Student: The target is a PRC-barrel domain-containing protein from the Terrabacteria group.

Target sequence: MTTTTTTHPDATGPVLRLRPPRPVARTRGSLHILDVRDDLSRISRANGEIVGYVDRIDVAGGPAFRARRFVPAERRFVALPSVWSADDAVDMLRF

Starting nanobody: QLQLVESGGGLVQPGGSLRLSCEASGFIFGISADGWYRQAPGKQRELVAFIFSPSGIYYADSVKGRFTISRDNAKNTVYLQMNSLRPEDTAIYYCAKYVWDLSGGSAGADVYWGKGTPVTVSS

This is the structural model for those sequences.
């Protein structure tokens, strides 16, 4: 004779929690893309050299994406025109 | 003073080709990039193509595979080769030069515009 015990934990515990997203790494061509926030990606070469960043900007008509290219000789970032696709913004950073 | 002069526009049949040129004259101090915009009647000006570096290029989805931007630095000239033209490509085409000056406190560019060159694609 086998006795089965059922446990019913009433959910008086933690409410739904929003976890921060983990950074997502991917590639496009020779560029490495690291999503460091929901609205910010860091773009680098395979060797880790930072090429620039892509911002997501919420505007009328939906999200727009703006690449900022690092220019080593000037030690500064330059902002390129906003576009409607993150991958298009990343492509502006190719050599 | 930086001046931009477009040429190459005109009337062409659907399926035809045009090559737009934008010659820059004057002094450019700092980093620069080039774009082509267009504006059809009753519509906002839209970015069609942009080039920062030999492979750092953007095309609007509506023109991918049909249009090619290129630059000849020796001539200070940027081109837009437009193939397989459609009536919806009818617009005034403007070249734009983005200039980030070397004293640069800002990531933003000064943008210089040409006068525009009309393109009409019609039977």
């Amino acid at each position: 004779m086998t006795t089965t015990t059922t446990t019913h934990p009433d959910a008086t515990g933690p409410v739904l929690r929003l976890r921060p997203p983990r950074p997502v790494a991917r590639t496009r061509g020779s560029l490495h893309i690291l999503d460091v926030r929901d609205d910010l990606s860091r773009i680098s070469r395979a060797n880790g050299e930072i090429v620039g960043y892509v911002d997501r900007i919420d505007v009328a008509g939906g999200p727009a994406f703006r690449a900022r290219r690092f220019v080593p000789a000037e030690r500064r970032f330059v902002a390129l025109p906003s576009v409607w696709s993150a991958d298009d913004a990343v492509d502006m950073l190719r050599f | 003073q930086l001046q931009l002069v477009e040429s190459g526009g005109g009337l062409v049949q659907p399926g035809g080709s045009l090559r737009l040129s934008c010659e820059a004259s004057g002094f450019i101090f700092g980093i620069s990039a080039d774009g082509w915009y267009r504006q059809a009647p009753g519509k906002q000006r839209e970015l069609v193509a942009f080039i920062f570096s030999p492979s750092g290029i953007y095309y609007a989805d509506s023109v991918k595979g049909r249009f090619t931007i290129s630059r000849d630095n020796a001539k200070n000239t940027v081109y837009l080769q437009m193939n397989s033209l459609r009536p919806e490509d009818t617009a005034i085409y403007y070249c734009a030069k983005y200039v980030w000056d070397l004293s640069g406190g800002s990531a933003g560019a000064d943008v210089y515009w040409g006068k525009g060159t009309p393109v009409t694609v019609s039977s």

Tutor: All structures and binding effects here are computed rather than measured, so they may be mistaken.

Student: Numbering each chain sequentially, what does G56S do in the binder's CDR2?

Tutor: It is expected to hurt, so the starting sequence remains the working design. Gly56 makes a backbone-to-backbone hydrogen bond with target Arg94, whereas serine bonds to target Arg69. Binder Ser53 and Ser55 also lose their bonds to the target's last residues, Arg94 and Phe95, which may outweigh the gain.

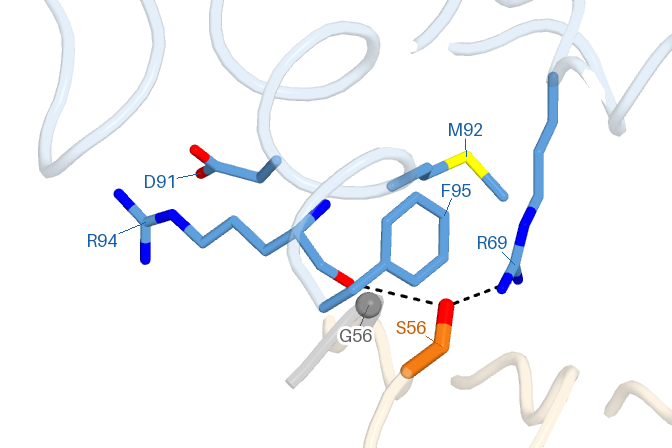
G56S near target Arg69 and Arg94, with the old residue gray, the new one orange and the target blue. The close-ups each come from a single predicted structure, whose polar contacts are dashed; the description keeps to bonds found in a majority of the models.

Student: What about S55D with W100Y and A107W in CDR3?

Tutor: This mutant is a poorer predicted binder. Tyr100 trades tryptophan's packing on target Leu80 for contact with Ala79, and Trp107 adds packing against target Phe77 and Val78. But the binder shifts, Asp55 only grazes target Phe95, and CDR2 loses hydrogen bonds to target Arg94. No single mutation can be blamed.

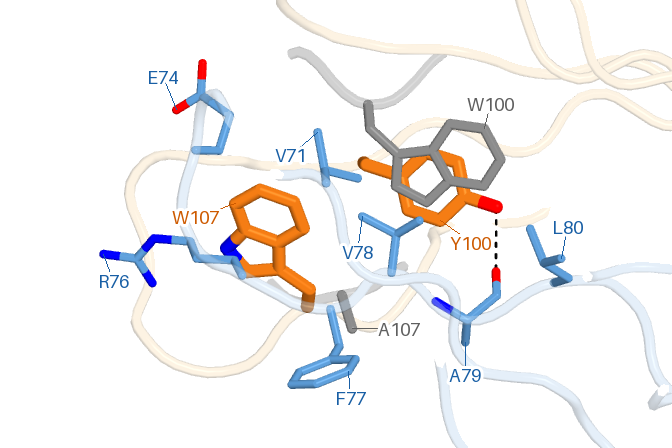
A107W and W100Y beside target Phe77, Val78, Ala79 and Leu80.

Student: And G104S in CDR3?

Tutor: It is predicted to bind better and becomes the working design. Gly104 hardly reaches target Arg76, while Ser104 hydrogen-bonds to it through its own backbone. Serine is less flexible than glycine, so it may hold the loop in a suitable shape.

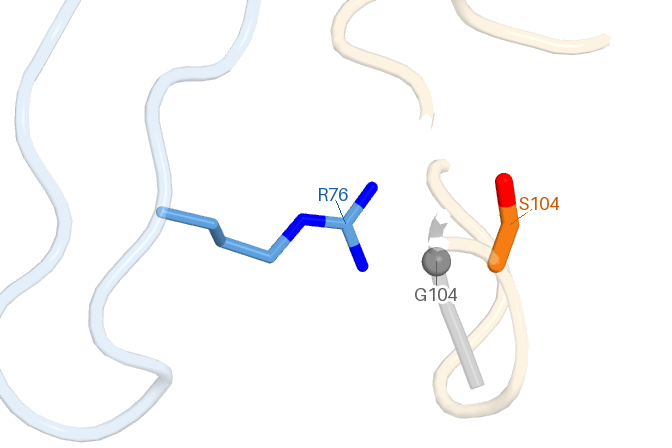
G104S beside target Arg76.

Student: How do S55D, G56Y and Y58I fare together in CDR2?

Tutor: They are predicted to destabilize the complex greatly. Previously, Ser55 and Gly56 held the target's tail, and Tyr58 lay against target Val83, Asp88 and Met92. The mutant cannot be placed reliably, so crowding at 56 and loss of the ring at 58 are only possible causes.

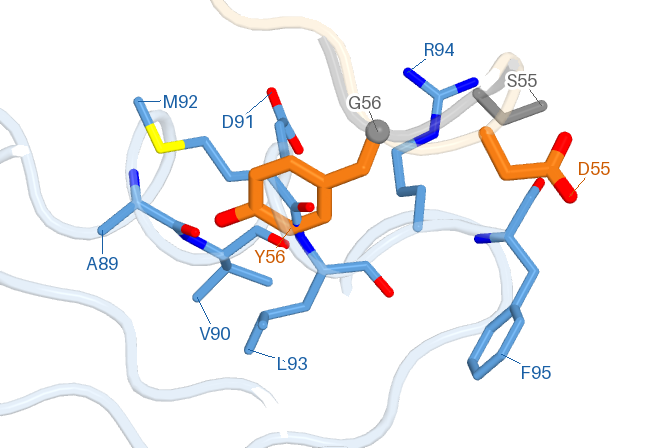
G56Y and S55D laid onto the earlier pose, near target Met92, Arg94 and Phe95.

Student: What happens with I31R, S55R and S106E, one in each CDR?

Tutor: Predicted binding is far worse. Ile31 rested on target Val71 and Glu74, and Ser106's backbone bonded to target Arg76, but neither replacement keeps a steady contact. Arg55 merely brushes target Phe95. The binder shifts, gaining framework contacts with target Trp84 while losing CDR2 bonds to Arg94.

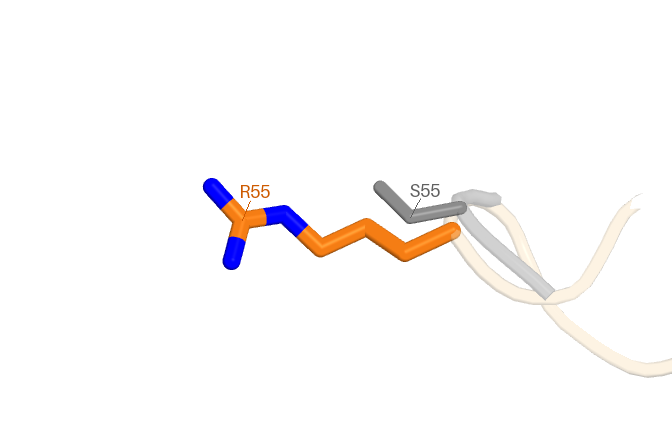
S55R with the old binder laid onto the new pose and no target residue close enough to draw.

Student: And S53T with S55E?

Tutor: Predicted binding hardly changes, so the working design stays. Threonine retains a hydroxyl and keeps serine's bond to the backbone of target Arg94. Glu55 still lies against target Arg94 and Phe95, though the hydrogen bonds from binder positions 55 and 56 disappear. The contacts don't explain why that costs so little.

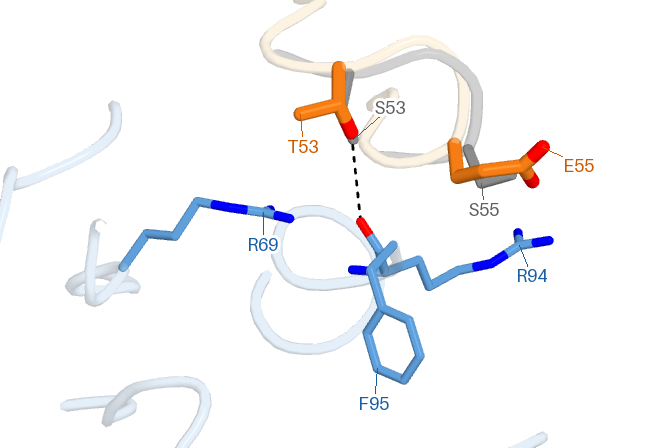
S55E and S53T near target Arg69, Arg94 and Phe95.

Student: What of S55D, Y58I and A107S?

Tutor: That is a much poorer predicted binder, with no dependable pose. The original residues contacted target Phe95, Met92 and Ala79 respectively, among others. Both mutants containing Y58I fare badly, suggesting that isoleucine cannot replace tyrosine's broad ring, although both also carry S55D and another mutation.

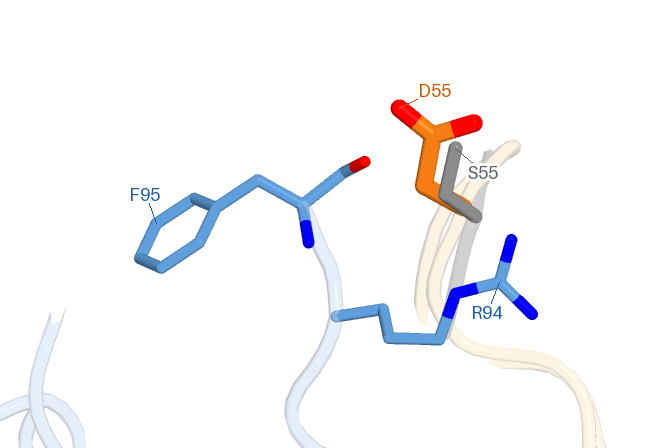
S55D laid onto the earlier pose, beside target Arg94 and Phe95.

Student: How about F50I with S104D?

Tutor: The pair is expected to hurt badly. Phe50 in CDR2 covered a hydrophobic patch of target Leu80, Pro81 and Met92, and Ser104 bonded to target Arg76. The smaller isoleucine may cover that patch poorly, but the new pose is uncertain and the aspartate could contribute.

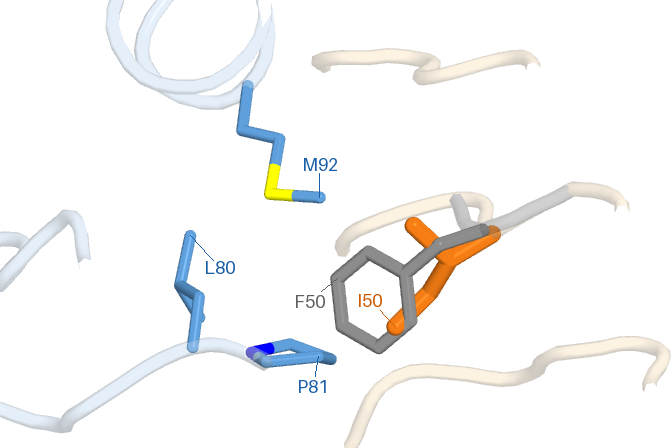
F50I laid onto the earlier pose, against target Leu80, Pro81 and Met92.

Student: What do S55D, G56S and S106K do?

Tutor: They are predicted to stabilize the complex, and all three enter the working design. Asp55 keeps contact with target Phe95, and its backbone bonds to target Arg94. Ser56 exchanges glycine's Arg94 bond for bonds to target Arg69 and the Met92 backbone, and also packs against Met92. Lys106 preserves the backbone bond to target Arg76, while binder Ser53 loses its bond to Arg94.

G56S alone was expected to hurt, so context seems to matter. Perhaps Asp55 holds the target's tail while Ser56 makes its new bonds.

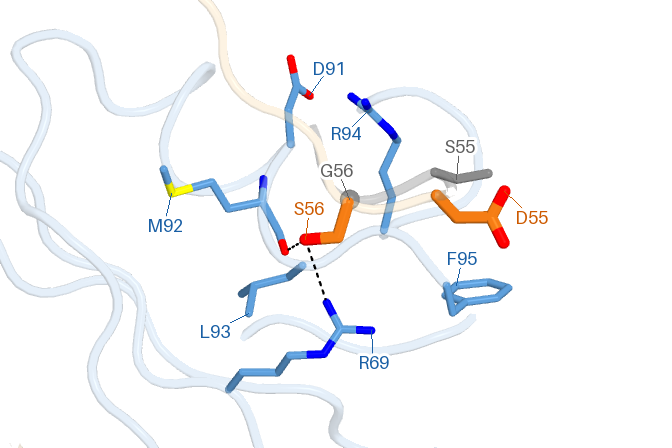
G56S and S55D among target Arg69, Met92, Arg94 and Phe95.

Student: And S56T?

Tutor: It is predicted to bind worse, so Ser56 stays. Threonine keeps the bond to target Arg69 and the packing against Met92, but bonds to the target backbone at Arg94 instead of Met92. Its extra methyl group may force a less favorable fit.

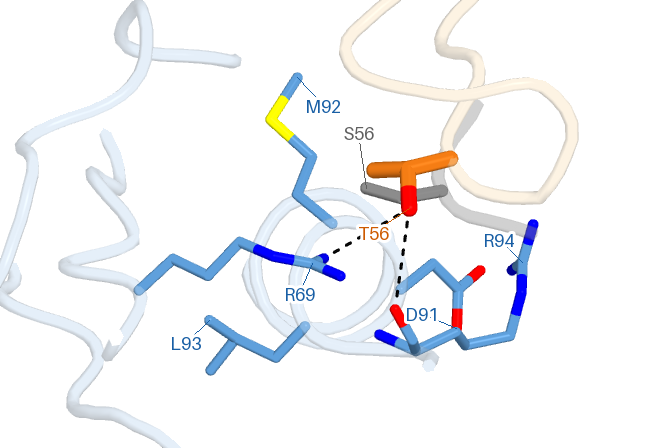
S56T near target Arg69, Met92 and Arg94.

Student: What about L102S and A107E in CDR3?

Tutor: This is a better predicted binder, and the working design takes both. Position 102 only skims target Glu74 and Arg76 with either residue. Glu107 keeps alanine's backbone pairing with target Ala79, and adds a salt bridge to target Arg68 and packing against Phe77. That charge pairing is a plausible cause, though neither mutation appears alone.

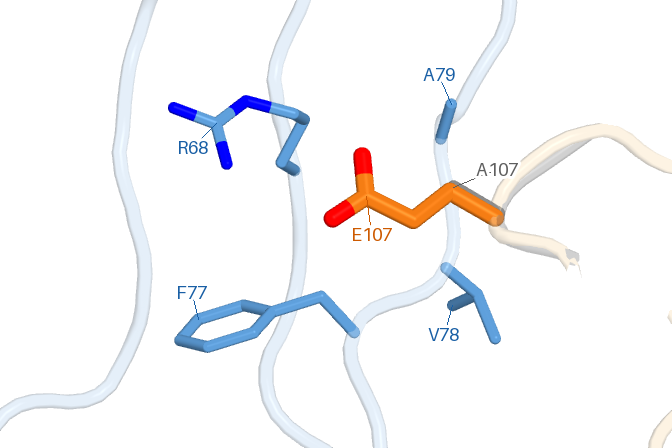
A107E beside target Arg68, Phe77 and Ala79.

Student: How does G105R compare?

Tutor: It is expected to make little difference and is not kept. Glycine scarcely contacted target Arg76, while arginine reaches the backbone of target Glu74 and Arg75. The cost of immobilizing a long side chain near other positive charges may offset those hydrogen bonds.

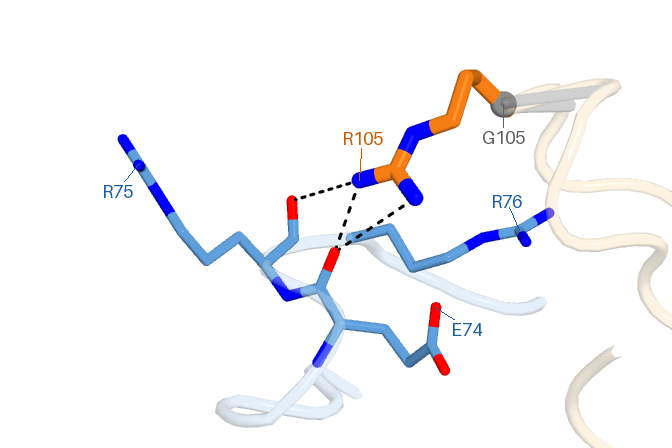
G105R near target Glu74, Arg75 and Arg76.

Student: And K106Q?

Tutor: Predicted binding is about the same, so Lys106 remains. Glutamine bonds to target Arg76 through its backbone, just as lysine and serine do, which probably explains why the swap matters little.

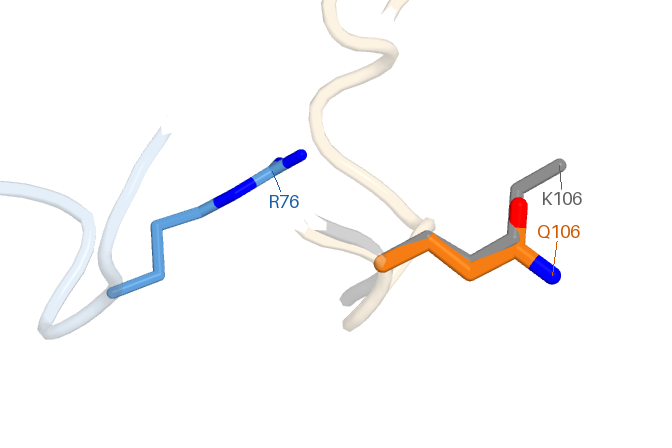
K106Q beside target Arg76.

Student: What happens with F50V and E107W?

Tutor: They are predicted to destabilize the complex severely, leaving no trustworthy pose. Valine lacks the ring that covered target Leu80, Pro81 and Met92, and tryptophan cannot form the salt bridge to target Arg68. Either loss, or both, could be responsible.

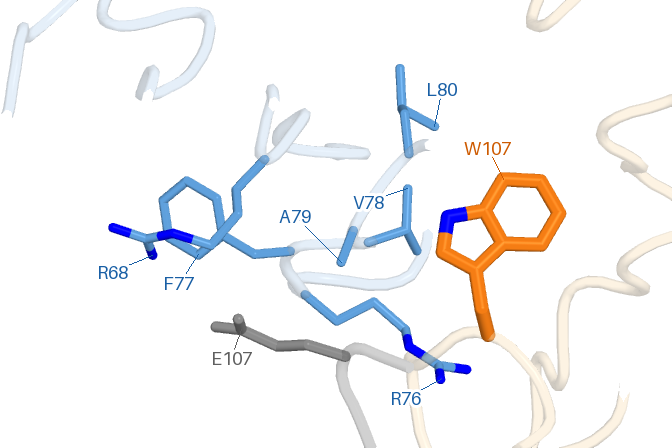
E107W laid onto the earlier pose, near target Arg68, Phe77 and Ala79.

Student: And D55Y with I57Y in CDR2?

Tutor: The mutant is a comparable predicted binder, and neither mutation is kept. Tyr55 retains aspartate's contacts and adds packing against target Arg94. Tyr57 lies against that arginine and hydrogen-bonds to it, where isoleucine hardly reached it. Why the extra contacts bring no gain is unclear.

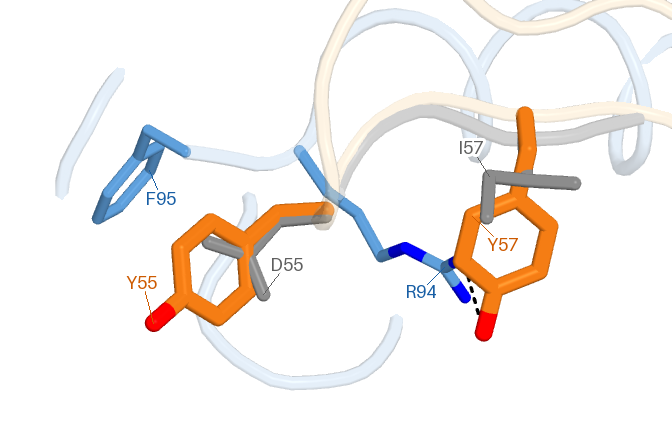
D55Y and I57Y beside target Arg94 and Phe95.

Student: What about S56D, K106S and E107G?

Tutor: This mutant is predicted to bind far worse, and its pose is unresolved. Aspartate lacks the hydroxyl with which Ser56 bonded to target Met92, and glycine removes the salt bridge to target Arg68. Serine at 106 previously made the same Arg76 bond as lysine, so it seems a less likely cause.

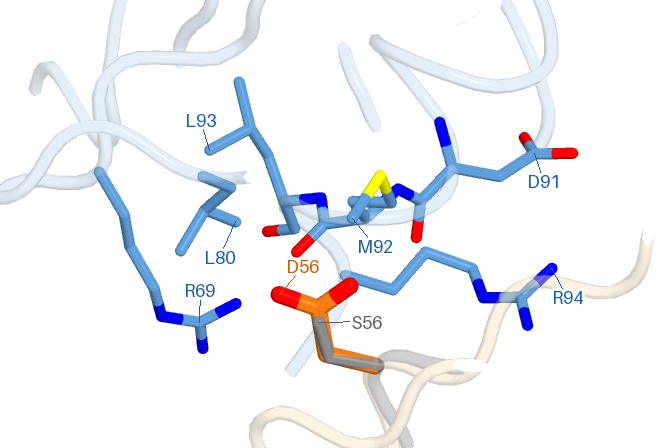
S56D laid onto the earlier pose, near target Arg69, Asp91 and Met92.

Student: Which design comes out best overall?

Tutor: The working design carrying S55D, G56S, L102S, G104S, S106K and A107E, which is predicted to bind far better than the start.

Final sequence: QLQLVESGGGLVQPGGSLRLSCEASGFIFGISADGWYRQAPGKQRELVAFIFSPDSIYYADSVKGRFTISRDNAKNTVYLQMNSLRPEDTAIYYCAKYVWDSSSGKEGADVYWGKGTPVTVSS

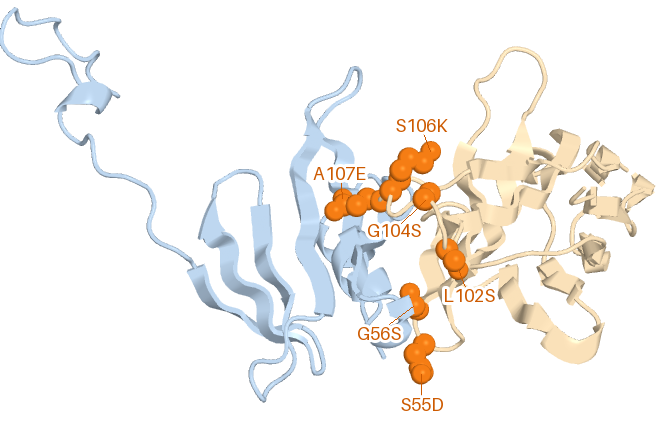
The final complex, with the target pale blue, the binder pale orange and side chains that differ from the start as orange spheres.

Student: So what does this target want from a binder?

Tutor: The predictions favor aromatic cover for its hydrophobic surface. Binder Phe50, Phe52, Tyr58, Tyr98 and Trp100 together lie over target Val78, Leu80, Pro81, Val83 and Met92, supported by the aliphatic Ile31 and Leu47.

Around that core, they favor polar partners: a small hydroxyl at binder 56, in the company of Asp55, for target Arg69 and Met92, and glutamate at 107 for target Arg68. Framework Lys64 pairs with target Asp88. CDR3 holds target Arg76 and Ala79 through its backbone, with serine preferred over glycine at 104, while positions 55, 105 and 106 tolerate some variety.

They argue against threonine at 56 and against combinations that shrink the rings at 50 or 58, remove Glu107, or pull CDR2 away from target Arg94 and Phe95.